Target, the [ribosomal protein bS18]-alanine N-acetyltransferase of a Marinimicrobia bacterium (possibly one domain of it): MIIRIGSINDLNQIYQIEQLCFLGSPWPLKMIQQELLDKNDRKTWIIESDKIIVGYCMVRLVPKEIHLINMAVIPSQQKMGIGQKLLNHFLDNTPPKTSVFLEVKRSNFPAINLYLNTGFEEIAVHEKYYSDGEDAIVMCLKI

Starting binder, a 112-residue nanobody: EVQLVESGGGLVQAGGSLRLSCVASGITIKNRTLAWYRQPPGNERDWVATIKKGKTYYADSVKGRFTVSRDNAKNTLYLQMNSLEPEDTATYYCWDFLDSIWGQGTLVTVSS

Residues are numbered sequentially along each chain, without an antibody numbering scheme. The site on the target includes a polar, highly charged stretch from D38 to K43, a largely nonpolar patch from L61 to P63, and a segment from N93 to K97. The nanobody meets it with all three CDRs and part of its framework. Every structure and effect described here comes from computer prediction, and none from measurement. Each trial modifies the current lead, which is initially the starting binder.

## Trial 1: T33K

What T33K does, basically, is sharply reduce predicted binding. In CDR1, T33 hydrogen-bonds to the backbone of target N40 and rests against target L61. The lysine variant cannot be placed reliably, perhaps because a long, charged chain has no room there. T33 stays.

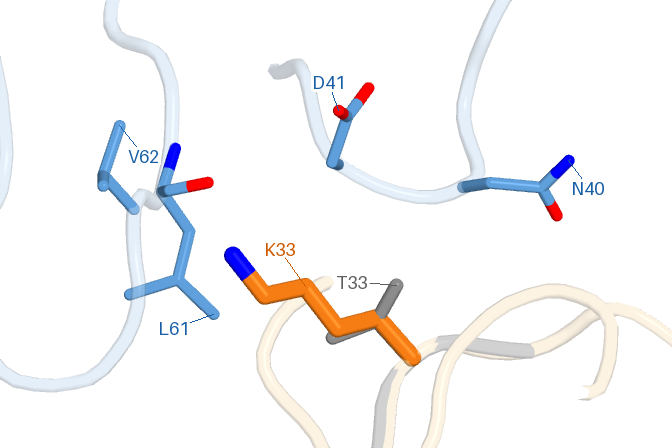
T33K overlaid on the earlier pose, with the old side chain in gray, the new one in orange, and target N40, D41, L61 and V62 in blue. These views use one predicted model apiece and draw its polar contacts as dashes; the discussion ignores those that don't recur across predictions.

## Trial 2: K52H

For K52H, the direction of predicted binding is downward. K52, in CDR2, forms a salt bridge with target D41 and a hydrogen bond to the backbone of target L61. Histidine is shorter and mostly neutral, so it may supply neither, though the variant's pose is too uncertain to tell. The edit is dropped.

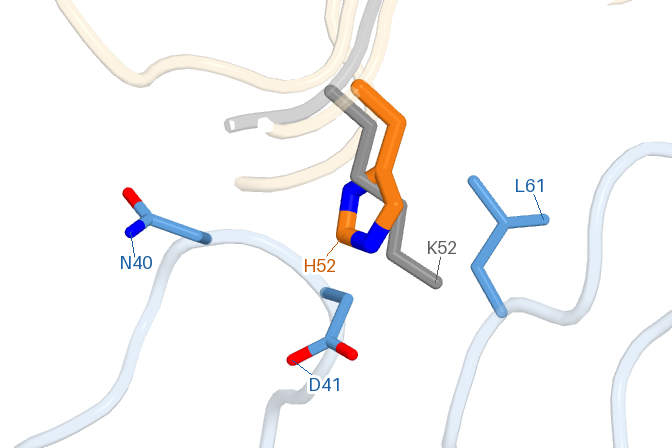
K52H beside target N40, D41 and L61.

## Trial 3: K52L

After K52L, the predicted affinity for the target is much higher. Leucine gives up both polar bonds but still lies against target D41, while binder T50 gains contact with target P63 and binder K53 with target D41. A compact aliphatic group plausibly suits the edge of the nonpolar patch better than a charge does. This variant becomes the current lead.

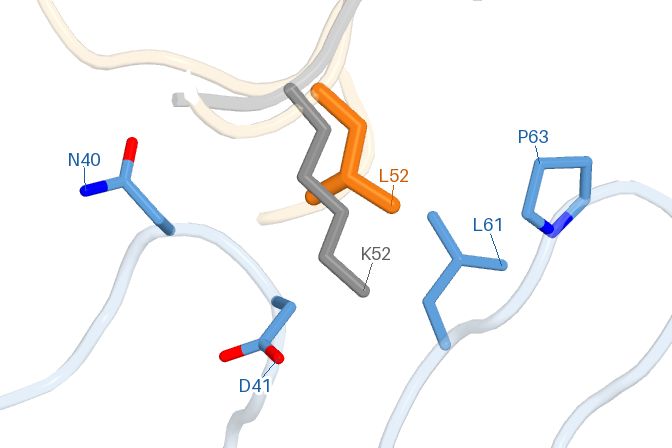
K52L with target N40, D41, L61 and P63.

## Trial 4: N31D, F97I, S100Y

If N31D, F97I and S100Y are applied, binding is expected to fall steeply. In the current lead, the backbone of N31 bonds to target N40. In CDR3, F97 covers target D41, R42, K43 and L61, and S100 hydrogen-bonds to target K43 and N93. No dependable pose emerges, so the cause is unresolved, and all three edits are dropped.

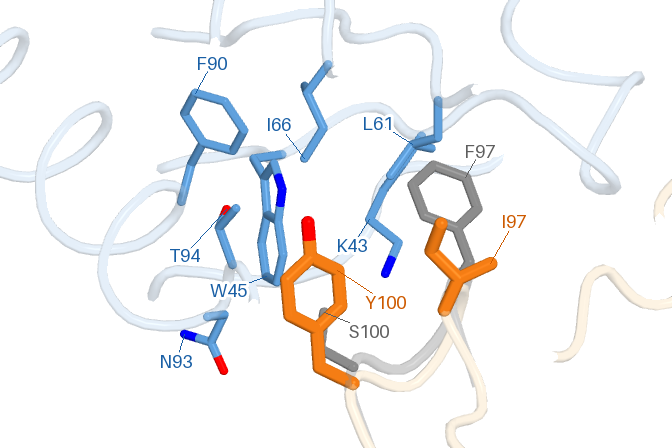
S100Y and F97I among target residues including K43, W45, L61 and N93.

## Trial 5: N31D, L52K, S100V

The predicted effect of N31D, L52K and S100V on affinity is strongly detrimental. L52K undoes the favorable edit of trial 3, valine lacks the hydroxyl that S100 offers target K43, and N31D adds a charge near target N40. Any of these may contribute, and the variant has no reliable pose. None is kept.

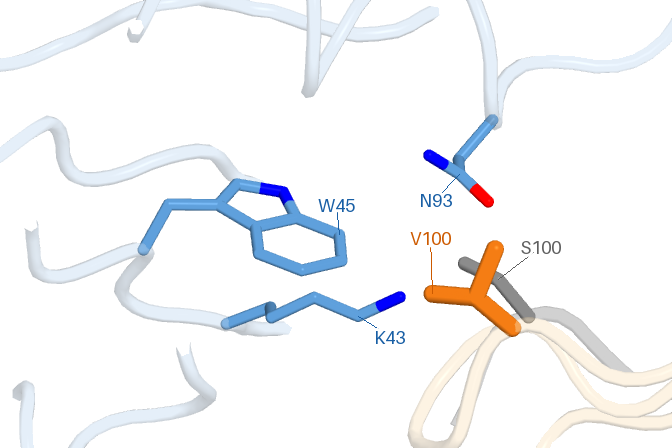
S100V next to target K43, W45 and N93.

## Trial 6: Y57R

What Y57R does is weaken modelled binding. Both side chains at this CDR2 position touch target P63, but an aromatic ring probably makes the better partner for proline. Elsewhere, binder T33 loses target L61 and binder D46 gains contact with target K97. Y57 stays.

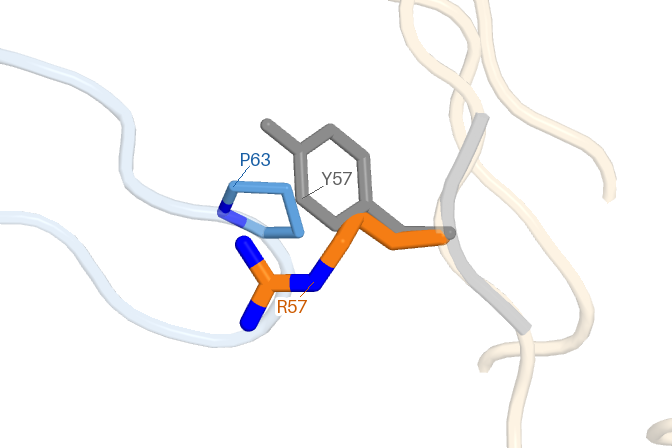
Y57R against target P63.

## Trial 7: T50I

With T50I, predicted binding moves upward. In CDR2, T50 sits against target P63, whereas isoleucine only grazes target L61 and P63, so its own contacts hardly explain the gain. The benefit may be indirect: binder L52 now reaches target L61, binder D46 meets target K97, and binder T33 trades target L61 for another hydrogen bond to target N40. T50I joins the current lead.

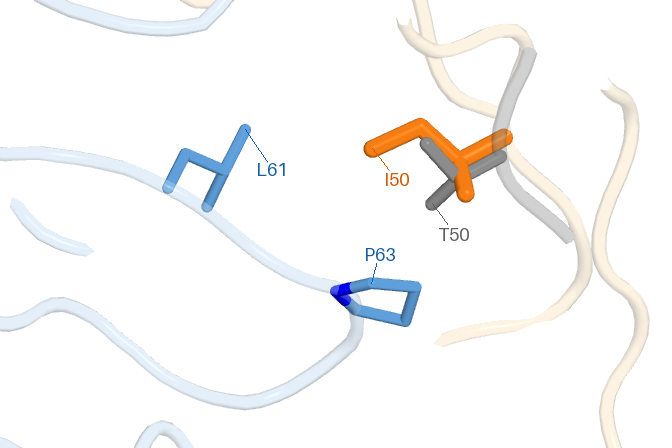
T50I near target L61 and P63.

## Trial 8: K53R

After K53R, the computed affinity is much lower. Arginine keeps this CDR2 position's salt bridge to target D41, adds one to target D38, and remains near the like charge of target R42. However, target N40 loses hydrogen bonds with binder positions 31, 33 and 53. The extra salt bridge seems a poor exchange for that network, and K53 stays.

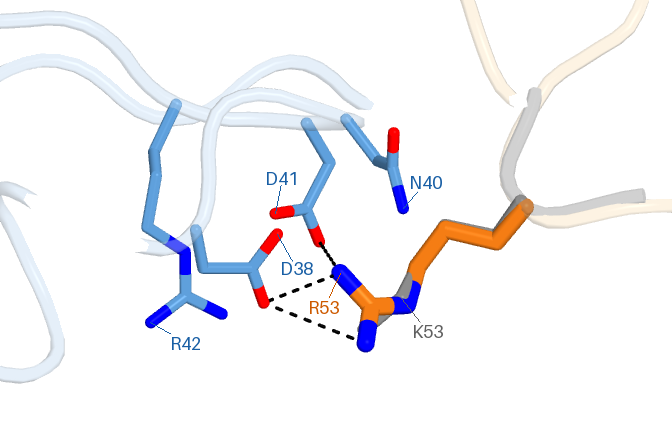
K53R with target D38, N40, D41 and R42.

## Trial 9: F97V

If F97V is applied, binding is predicted to drop sharply. F97 spans target D41, R42, K43 and L61, and its backbone bonds to target K43. Valine is probably too small to bridge that surface, and the variant finds no convincing placement. F97 stays.

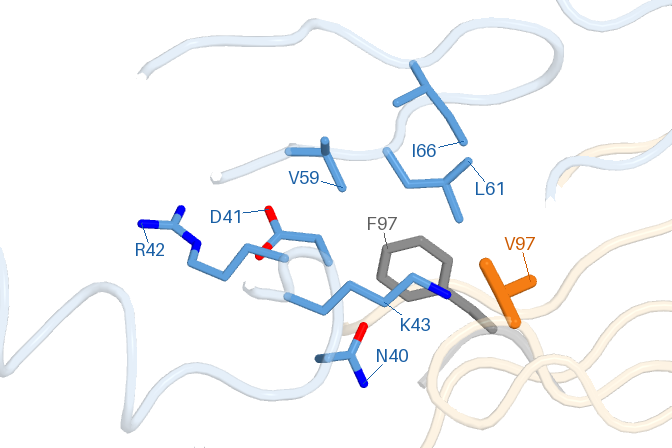
F97V overlaid on the earlier pose, with target residues including D41, R42, K43 and L61.

## Trial 10: T33V, L52F, F97Y

The expected effect of T33V, L52F and F97Y on affinity is severely detrimental. V33 touches target N40 and L61 without threonine's hydrogen bonds, F52 loses target V62, and Y97 loses target R42. The backbone bonds from binder N31 and K53 to target N40 also vanish, as in trial 8. No single edit can be blamed, and the set is discarded.

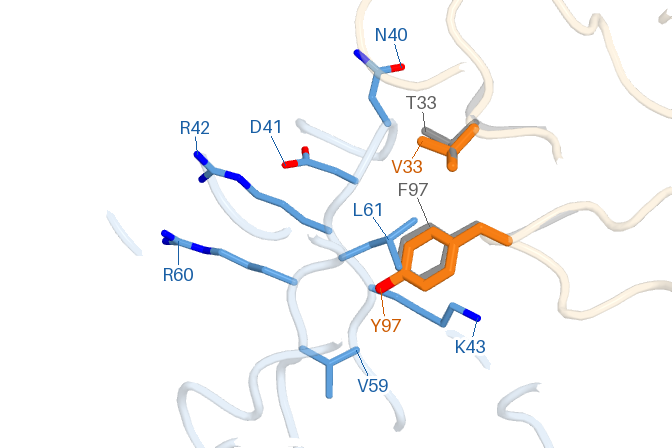
F97Y and T33V with target residues including N40, R42, K43 and L61.

## Trial 11: T33A, L98F, D99E

What T33A, L98F and D99E do together is boost predicted binding. In CDR3, L98 touches only target K39, while F98 also reaches target I5 and K43 and makes a backbone hydrogen bond to the latter. Binder F97 gains target V59, and binder S100 gains target W45. A33 gives up the hydrogen bonds to target N40, and E99 just brushes target I5. Broader CDR3 packing is a plausible cause, although the trial does not isolate it. All three edits enter the current lead.

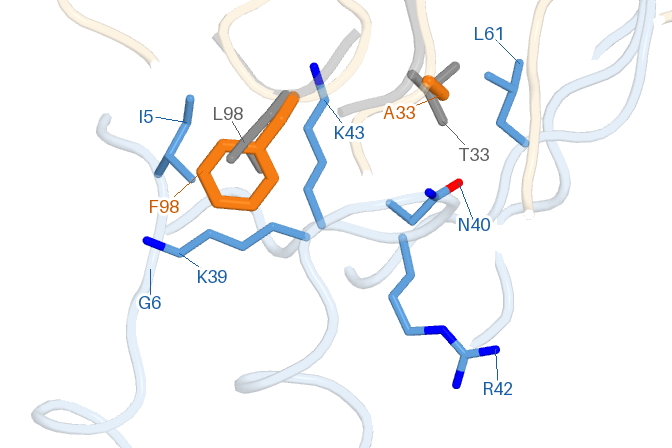
L98F and T33A with target residues including I5, K39, N40, K43 and L61.

## Trial 12: N31D, F98L, S100V

For N31D, F98L and S100V, the direction of predicted binding is steeply downward. L98 retains only target K39, and binder F97 loses target V59. V100 still lies on target W45 and N93 but no longer bonds to target K43. Because D31 keeps its backbone bond to target N40, the CDR3 edits look the likelier causes. The current lead stands.

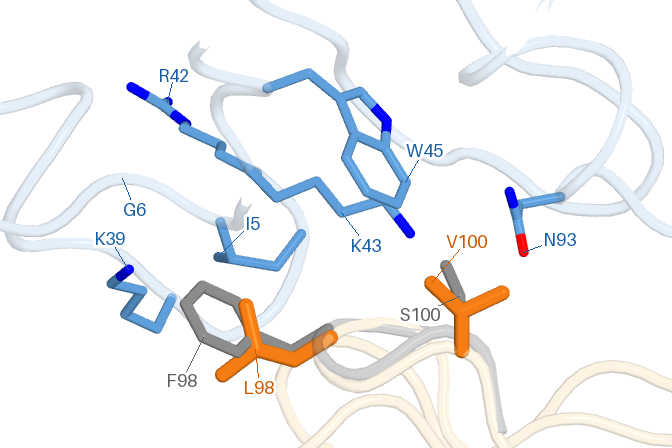
F98L and S100V with target residues including I5, K39, K43, W45 and N93.

## Trial 13: W95S

After W95S, the modelled affinity is far lower. At the base of CDR3, W95 touches both target L61 and P95, linking two parts of the site. Serine presumably leaves a gap between them, though there is no trustworthy pose to confirm it. W95 stays.

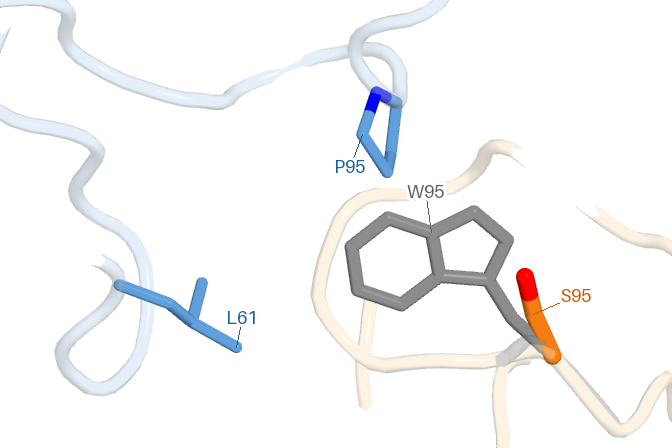
W95S overlaid on the earlier pose, with target L61 and P95.

## Trial 14: F98Y

If F98Y is applied, binding is expected to stay about flat. Tyrosine preserves the contacts with target I5, K39 and K43 and adds a hydrogen bond to the backbone of target G6. That bond may only repay the cost of taking the hydroxyl out of water. The current lead keeps F98.

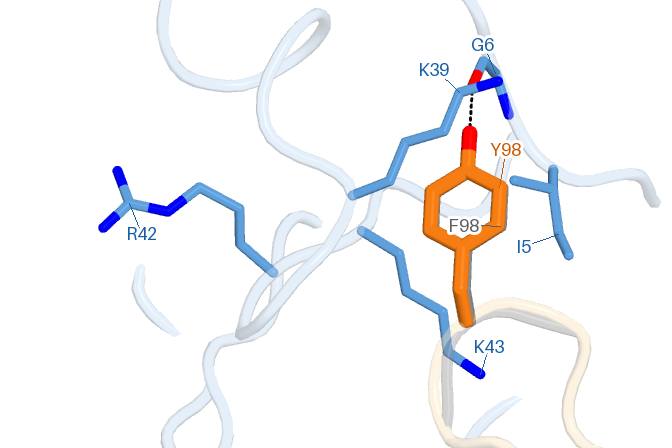
F98Y with target I5, G6, K39, R42 and K43.

## Trial 15: R32Q, Y57F, S100D

The predicted effect of R32Q, Y57F and S100D on affinity is detrimental. Binder position 32 still skims target K39 and N40, and F57 keeps target P63. D100 makes a salt bridge with target K43, but binder F98 loses its backbone bond to that lysine and binder F97 loses target V59. The new charge pair may unsettle CDR3, though the edits are not tested separately. None is carried forward.

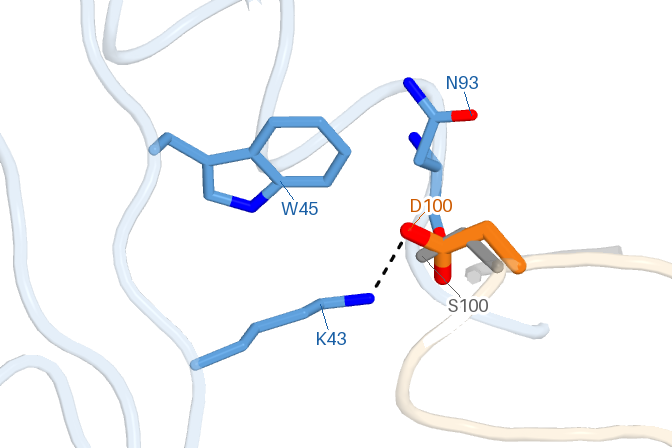
S100D beside target K43, W45 and N93.

## Trial 16: L52F

What L52F does is reduce computed binding. L52 fits against target D41, L61, V62 and P63, of which phenylalanine keeps only D41 and P63. Binder K53 also loses its backbone bond to target N40, and binder F97 its contact with target V59. The rigid ring appears to fit less well than a branched chain, and L52 stays.

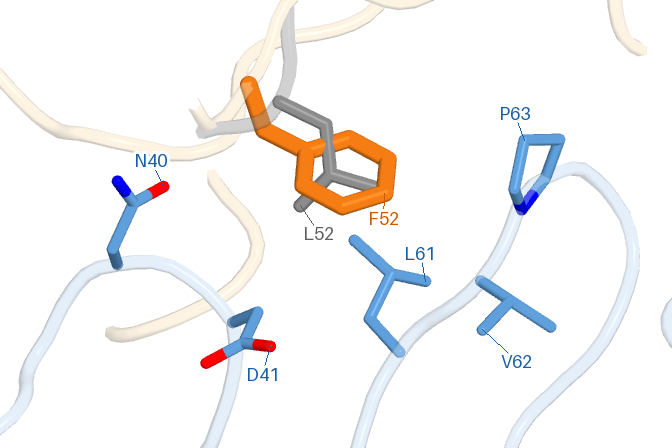
L52F with target N40, D41, L61, V62 and P63.

## Trial 17: R32K, F97R, F98V

With R32K, F97R and F98V, predicted binding moves far downward. R32 is peripheral, but the two phenylalanines together cover the target from I5 across K43 to L61. Losing both rings is the likely cause, although the variant's placement is too uncertain to show it. The edits are dropped.

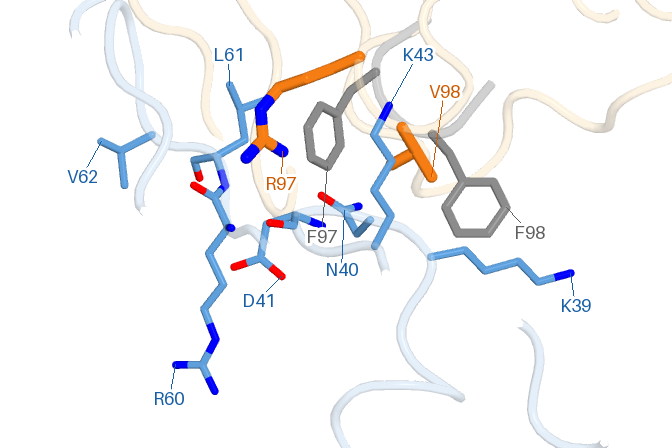
F97R and F98V overlaid on the earlier pose, with target residues including K39, D41, K43 and L61.

## Trial 18: E99D

After E99D, the predicted affinity is about the same. Either acid makes only glancing contact with target I5. This reversal suggests that the gain in trial 11 comes from T33A, L98F or both. E99 stays.

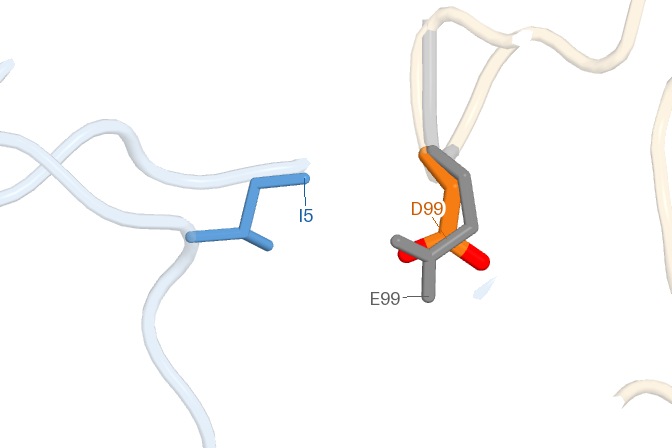
E99D near target I5.

## What the target wants

The best design overall is the one from trial 11: EVQLVESGGGLVQAGGSLRLSCVASGITIKNRALAWYRQPPGNERDWVAIILKGKTYYADSVKGRFTVSRDNAKNTLYLQMNSLEPEDTATYYCWDFFESIWGQGTLVTVSS

It carries T33A, T50I, K52L, L98F and D99E. Its interface is modelled with confidence, and its predicted binding is far better than that of the starting binder.

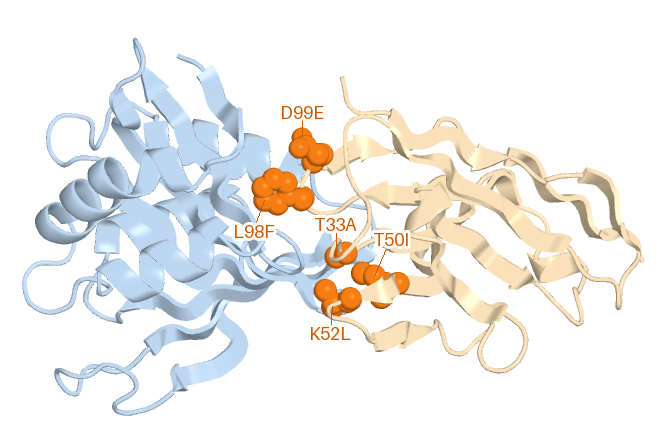
The whole final complex, with the target in pale blue, the binder in pale orange and the side chains that differ from the start as orange spheres.

The predictions favor large aromatic side chains in CDR3: W95 between target L61 and P95, F97 between target K43 and L61, and phenylalanine or tyrosine at 98, facing target I5 and K39. They are also consistent with a small hydrogen-bonding residue at binder position 100, though S100 is only ever replaced alongside other edits. Position 99 accepts either acid.

In CDR2, they favor branched aliphatic residues at 50 and 52 against target L61 to P63, tyrosine over arginine at 57, and lysine over arginine at 53. Position 33 in CDR1 appears to suit a small side chain. The binder's framework residues Y37, E44 to W47 and W102 complete the interface around target P63, K64 and P95 to K97, but their preferences are untested.

The predictions disfavor shrinking binder W95 or F97, placing lysine at 33, and replacing L52 with a charge or a ring. They also caution against adding a salt bridge at the expense of backbone hydrogen bonds to target N40 or K43. Although this site is rich in charges, the designs predicted to bind best combine those backbone bonds with close nonpolar packing.